# Substitutions in a nanobody modelled against topoisomerase II

The nanobody studied here covers a surface of topoisomerase II built mostly from β-strands, with adjoining loops and part of a helix. Exposed strands offer a partner both backbone groups for hydrogen bonding and side chains to pack against. All structures and outcomes below are predictions from models, and none has been checked by experiment.

Target sequence: MVSKTYYFALNLNYDECMAYYEGHYTQVQVLSDCGKTIRFDASKLRPFVSSIGIKGRFRIHLTAENKFISLEKII

Starting nanobody: QLQLVESGGGLVQAGGSLRLSCTASGSTFLMGWFRQGPGKEREFVAYIKTPTGSTYYADSVKGRFTISRDNAKNTLYLQMNSLKSEDTAVYYCAALESPFGPRGAVWGKGTRVTVSS

In silico complex, binder last:
């Protein structure tokens, strides 16, 4: 099965992260480097939360049907 | 519904400067610039988070391009300095109204930038 790979940058401060998880939202959307809007479960970002929030560049792998496979922080 | 209108494109010689503008008709969470050169895929240039003013740049433009926003005018700017021929592209303004949806990215129609050598 052919997977799709997208890259994006994310810059959320700590308060933005906490308001998100406390706000009953399950999905986030991001703009990839190629301009596609990517939606995925916000729980996938939890391993990357720190005291300064979430900052970095990320790689996401999806199935051809846009189902989540993996998310990696690359910088 | 949110609308974005770009302006400021044109012809400029290499080494020159140009400033792009994008006016939004409503509130945004994130605004940014993308570009598509001849025969190339659309690529990220820069974005700014509207609430905080935090910026992020593609490596290819760091130090040469500056993104900024005038909150009173609801207008996004891209100041482009030290332009190179590889900066030739149609530049698109893009915005997310919310990190949660339901509406995805909103796009302007684009403004053409041509850098001659």
């Amino acid at each position: 099965m052919v997977s799709k790979t997208y890259y994006f940058a994310l810059n959320l401060n700590y308060d933005e992260c906490m308001a998100y998880y406390e706000g009953h939202y399950t999905q986030v959307q991001v703009l990839s480097d190629c301009g596609k809007t990517i939606r995925f479960d916000a729980s996938k970002l939890r391993p990357f939360v720190s005291s300064i929030g979430i900052k970095g560049r990320f790689r996401i792998h999806l199935t051809a049907e846009n189902k989540f496979i993996s998310l990696e922080k690359i910088i | 519904q949110l609308q974005l209108v770009e302006s400021g494109g044109g012809l400029v010689q290499a080494g020159g400067s140009l400033r792009l503008s994008c006016t939004a008709s409503g509130s945004t969470f994130l605004m940014g610039w993308f570009r598509q050169g001849p025969g190339k895929e659309r690529e990220f240039v820069a974005y700014i988070k509207t609430p905080t003013g935090s910026t992020y740049y593609a490596d290819s433009v760091k130090g040469r391009f500056t993104i900024s926003r005038d909150n009173a005018k609801n207008t996004l700017y891209l100041q482009m300095n030290s332009l190179k021929s590889e900066d030739t592209a149609v530049y698109y303004c893009a915005a997310l109204e919310s990190p949660f949806g339901p509406r995805g990215a909103v796009w302007g129609k684009g403004t053409r930038v041509t850098v001659s050598s």

Numbering is sequential along each chain and follows no antibody scheme. Each round makes one substitution in the template, the best nanobody so far.

## Round 1: G to P at position 104

Changing G to P at position 104 leaves predicted binding about the same. Glycine only grazes target Q29, T37 and R39, whereas proline rests against T37. Binder F29 and F100 also gain contacts with target L12 and A19, respectively, but the extra packing brings no clear advantage, and the template keeps glycine.

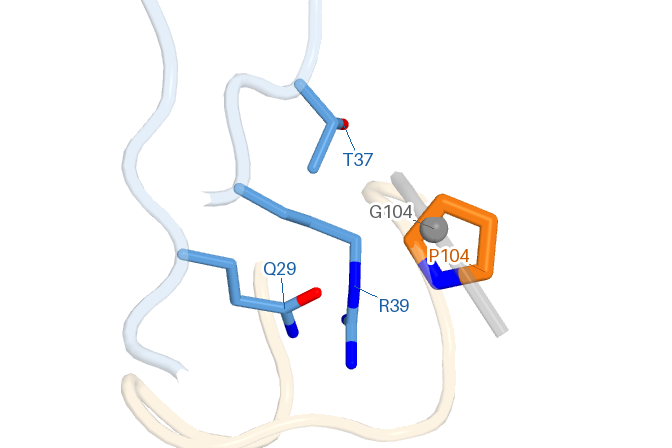
G to P at position 104 near target Q29, T37 and R39, with the old side chain gray, the new one orange and target residues blue. Dashes in these pictures mark polar contacts in a single prediction; the text follows the consensus of the predictions, so the two can differ.

## Round 2: P to V at position 99

The P to V substitution at position 99 underperforms in silico. The backbone of binder P99 hydrogen-bonds to that of target Q29, while the valine variant cannot be placed reliably. Proline, which may hold the loop in a suitable shape, stays.

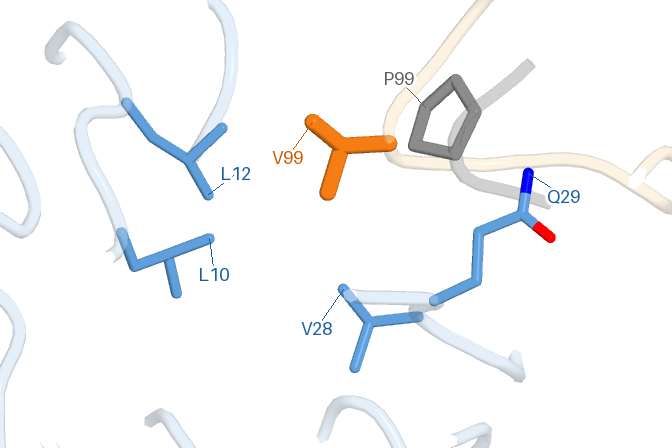
P to V at position 99, with target L10, L12, V28 and Q29.

## Round 3: A to Y at position 105

With A to Y at position 105, predicted binding is far weaker. Alanine lies against target L31 and forms a backbone hydrogen bond with target T37. Tyrosine yields no dependable pose, possibly because its ring lacks room, so alanine is kept.

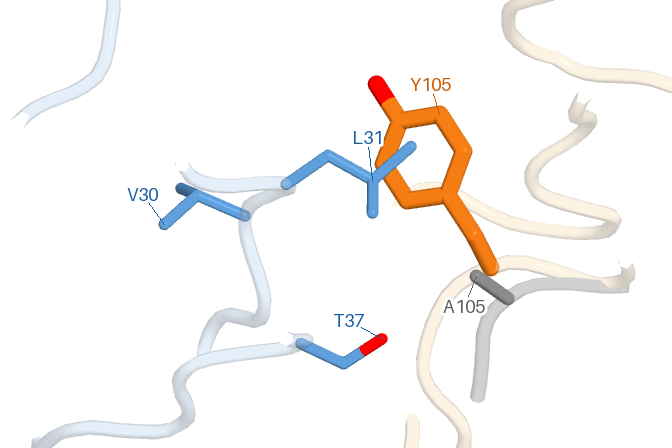
A to Y at position 105, laid onto the earlier design's pose, with target V30, L31 and T37.

## Round 4: Y to D at position 47

Changing Y to D at position 47 is predicted to impair binding. Tyrosine covers target A9, and with aspartate the binding arrangement becomes uncertain. A short, charged side chain probably suits this nonpolar contact poorly. The template is unchanged.

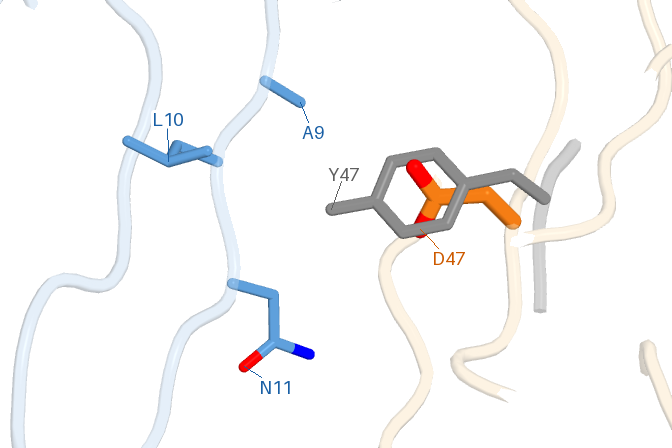
Y to D at position 47, beside target A9, L10 and N11.

## Round 5: S to Y at position 98

The S to Y substitution at position 98 comes out behind in the prediction and is dropped. Serine forms a backbone hydrogen bond with target Q29. Tyrosine could do so in principle, yet the variant has no well-defined pose, suggesting that the larger residue disturbs the loop.

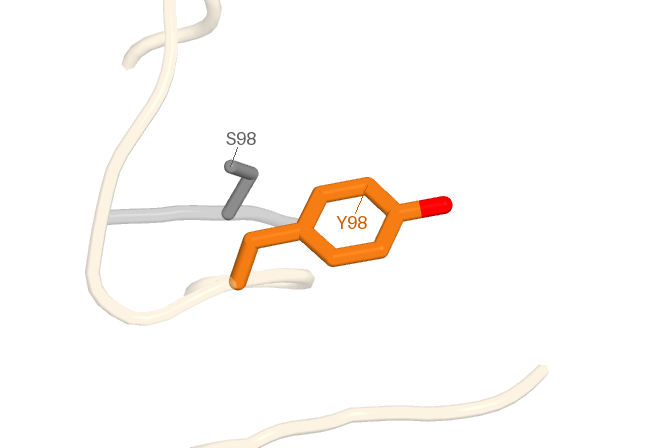
S to Y at position 98, with no target residue close enough to draw.

## Round 6: L to F at position 96

Predicted binding is weaker after L to F at position 96. Leucine just brushes target Q29, V30 and L31, and the phenylalanine variant finds no convincing placement. Light contact need not mean there is space for a rigid ring. Leucine remains.

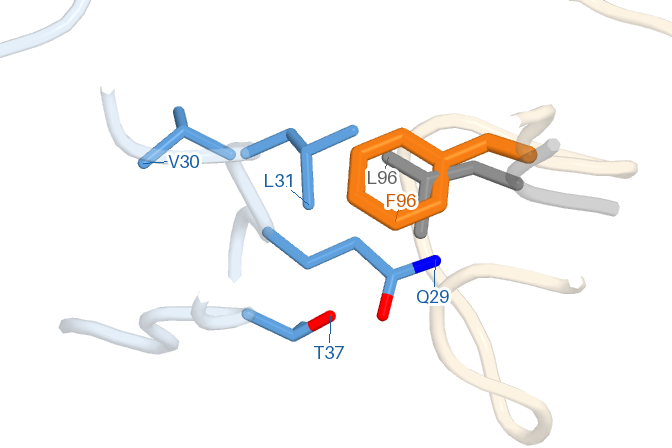
L to F at position 96, near target Q29, V30, L31 and T37.

## Round 7: F to W at position 100

With F to W at position 100, predicted binding is far stronger. Phenylalanine leans on target Y25, while tryptophan also reaches target Y20 and V28. Binder F29 and P99 both gain packing against target L12. The broader indole ring plausibly fills this aromatic and aliphatic patch more completely, shielding it from water. This variant becomes the template.

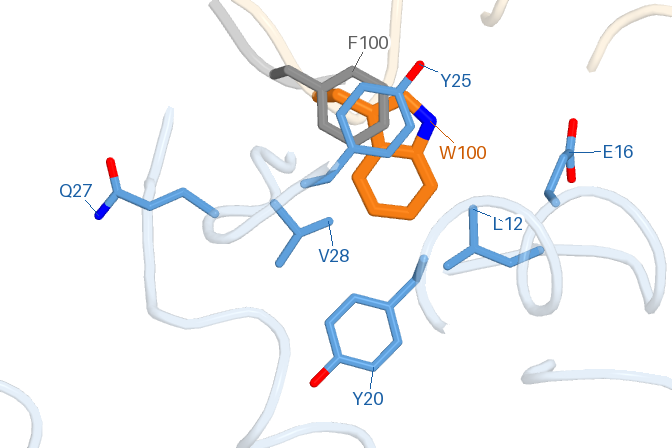
F to W at position 100, among target L12, E16, Y20, Y25, Q27 and V28.

## Round 8: P to M at position 99

The modelled interface deteriorates with P to M at position 99. Methionine keeps proline's contact with target L12 and its backbone bond to Q29, and adds target V28, but binder L96 loses its packing against target V30. Since valine also fell behind, proline's constraint on the backbone may matter more than added nonpolar surface. Proline is retained.

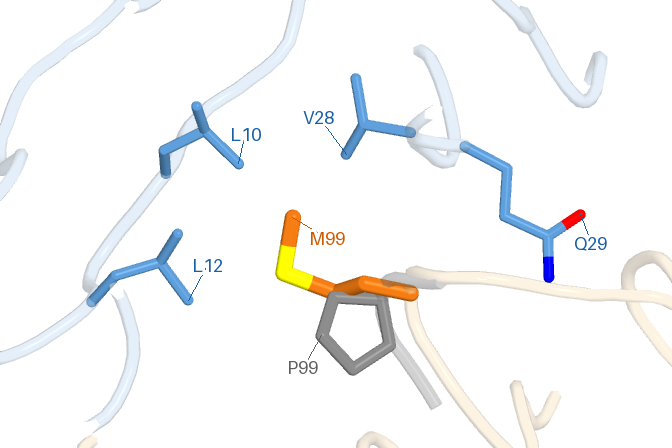
P to M at position 99, with target L10, L12, V28 and Q29.

## Round 9: S to D at position 98

Changing S to D at position 98 greatly underperforms in silico and is not carried forward. Both residues make the backbone hydrogen bond to target Q29, so the contacts do not explain the loss.

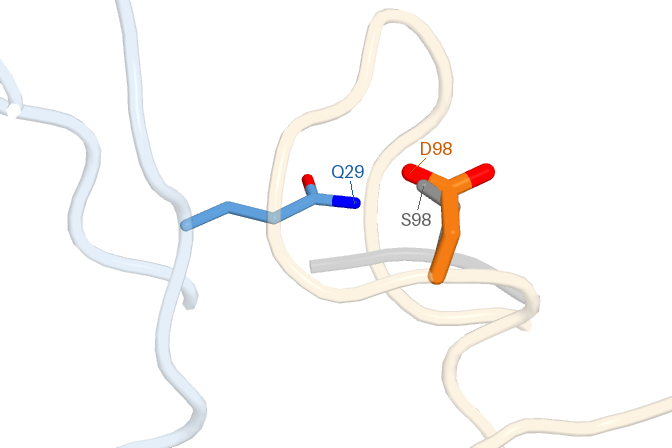
S to D at position 98, beside target Q29.

## Round 10: A to L at position 105

The A to L substitution at position 105 comes out far behind in the prediction. Alanine's fit against target L31 and T37 gives way to an unreliable pose. An aliphatic and an aromatic replacement have now both fared badly, which points to size as the problem. Alanine stays.

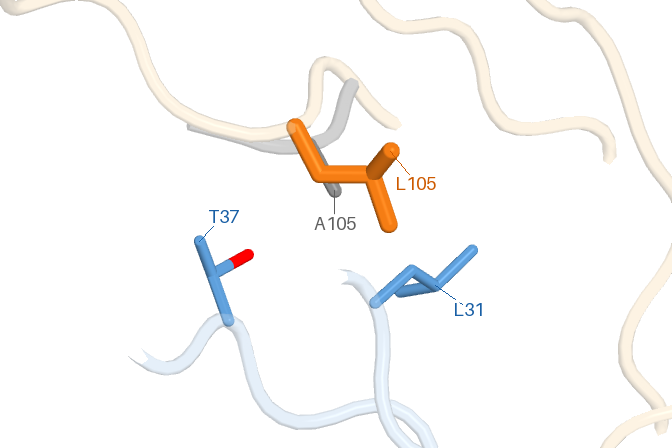
A to L at position 105, near target L31 and T37.

## Round 11: F to R at position 29

Changing F to R at position 29 is predicted to impair binding severely. Phenylalanine sits against target L12, whereas the arginine variant cannot be positioned with confidence. A charged group is probably a poor partner for that leucine, even with acidic target E16 nearby. The template keeps phenylalanine.

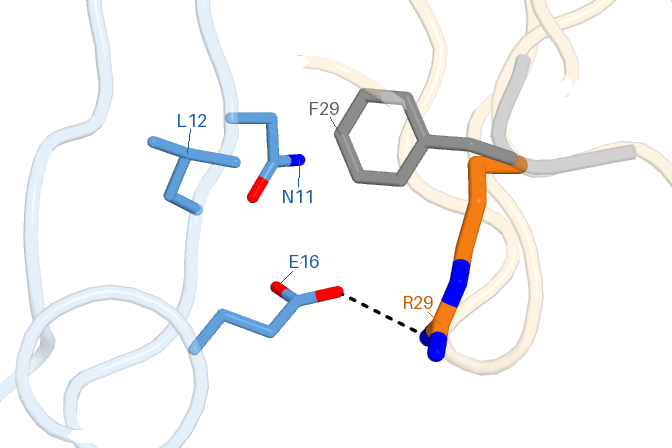
F to R at position 29, with target N11, L12 and E16.

## Round 12: S to N at position 98

Predicted binding is weaker with S to N at position 98. The backbone bond to target Q29 survives, leaving no visible cause. Tyrosine, aspartate and asparagine are all larger than serine, so the loop may need a small residue, with aspartate's charge perhaps an added cost. Serine is kept.

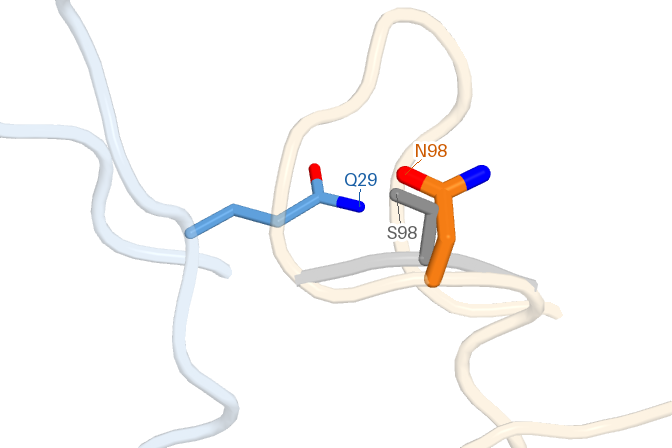
S to N at position 98, beside target Q29.

## Round 13: S to L at position 54

The S to L substitution at position 54 comes out about level in the prediction. Serine's hydrogen bond to target N11 is replaced by packing against the same residue, and binder Y56 loses contact with target R57. The gains and losses may offset each other, and the template stands.

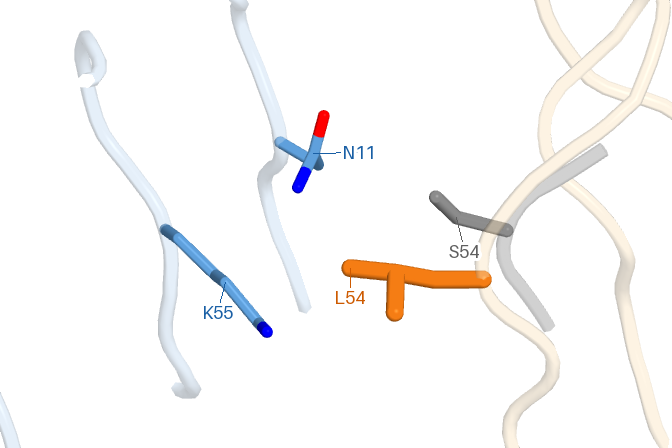
S to L at position 54, near target N11 and K55.

## Round 14: K to F at position 49

The modelled interface improves with K to F at position 49. Lysine touches target N11 and forms a salt bridge with target E16. Phenylalanine gives up that charge pair and lies along target A9, L10 and N11. Binder F29 gains packing against target L10, as does binder L30 against target L31, and binder Y47 gains a hydrogen bond to the backbone of target D33.

Exposed salt bridges often contribute little because water competes for both charges, so a flat ring covering the strand may be worth more. This variant becomes the template.

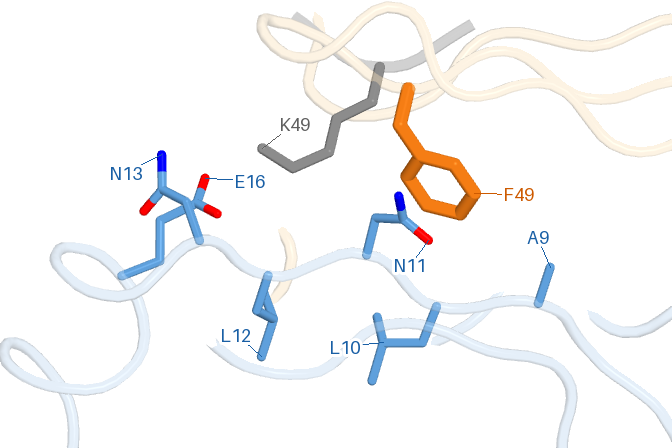
K to F at position 49, with target A9, L10, N11, L12, N13 and E16.

## Round 15: F to L at position 29

Changing F to L at position 29 underperforms in silico. Phenylalanine spans target L10, N11 and L12, but leucine reaches only L12. Binder P99 also loses target L12, although binder T52 gains packing and a hydrogen bond with target N11. Taken with arginine, this suggests that the site favors a side chain both broad and nonpolar. Phenylalanine remains.

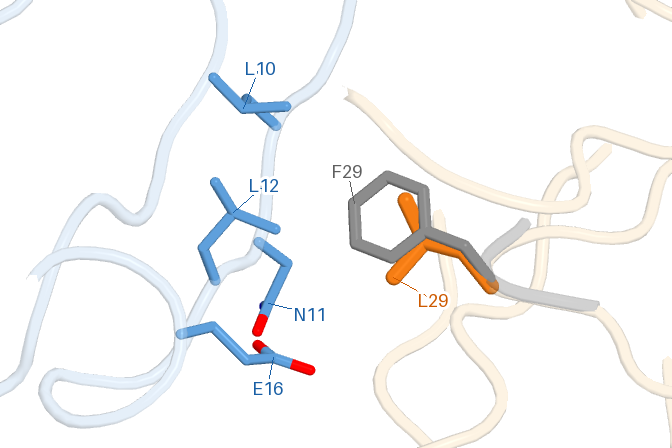
F to L at position 29, near target L10, N11, L12 and E16.

## Round 16: Y to F at position 47

Predicted binding is essentially unchanged by Y to F at position 47. Tyrosine packs against target A9 and hydrogen-bonds to the backbone of target L31, S32 and D33, as well as to the D33 side chain. Phenylalanine only skims these residues. The hydroxyl's bonds therefore seem to add little net benefit, while the earlier aspartate result suggests that an uncharged ring matters. Tyrosine stays.

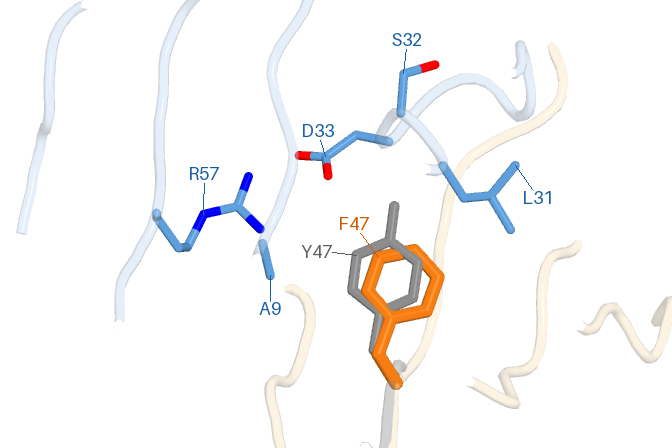
Y to F at position 47, with target A9, L31, S32, D33 and R57.

## What the predictions favor on this surface

The best design carries F to W at position 100 and K to F at position 49. It far outperforms the starting nanobody in silico, and its interface is modelled with confidence.

Final nanobody: QLQLVESGGGLVQAGGSLRLSCTASGSTFLMGWFRQGPGKEREFVAYIFTPTGSTYYADSVKGRFTISRDNAKNTLYLQMNSLKSEDTAVYYCAALESPWGPRGAVWGKGTRVTVSS

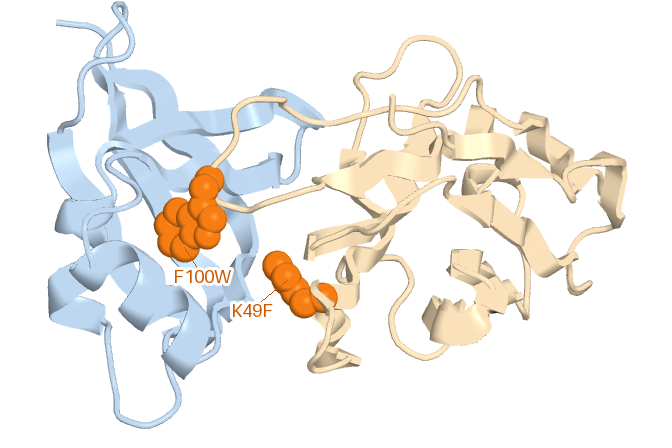
The whole final complex, with the target pale blue, the binder pale orange and side chains that differ from the start as orange spheres.

The predictions favor broad aromatic side chains at three binder positions: W100 against target L12, E16, Y20, Y25 and V28, and F29 and F49 along the target strand from A9 to L12. Binder F34, F44 and W107, never varied here, cover the target loop around D33 and G35. Binder position 47 accepts either tyrosine or phenylalanine, while 54 tolerates leucine and 104 proline.

Where the binder meets target Q29, L31 and T37, backbone hydrogen bonds and close fit appear to matter most, favoring a small S98, a constrained P99 and a compact A105. The models argue against enlarging binder positions 96, 98 or 105, replacing proline at 99, trading the ring at 29 for leucine or arginine, and placing aspartate at 47.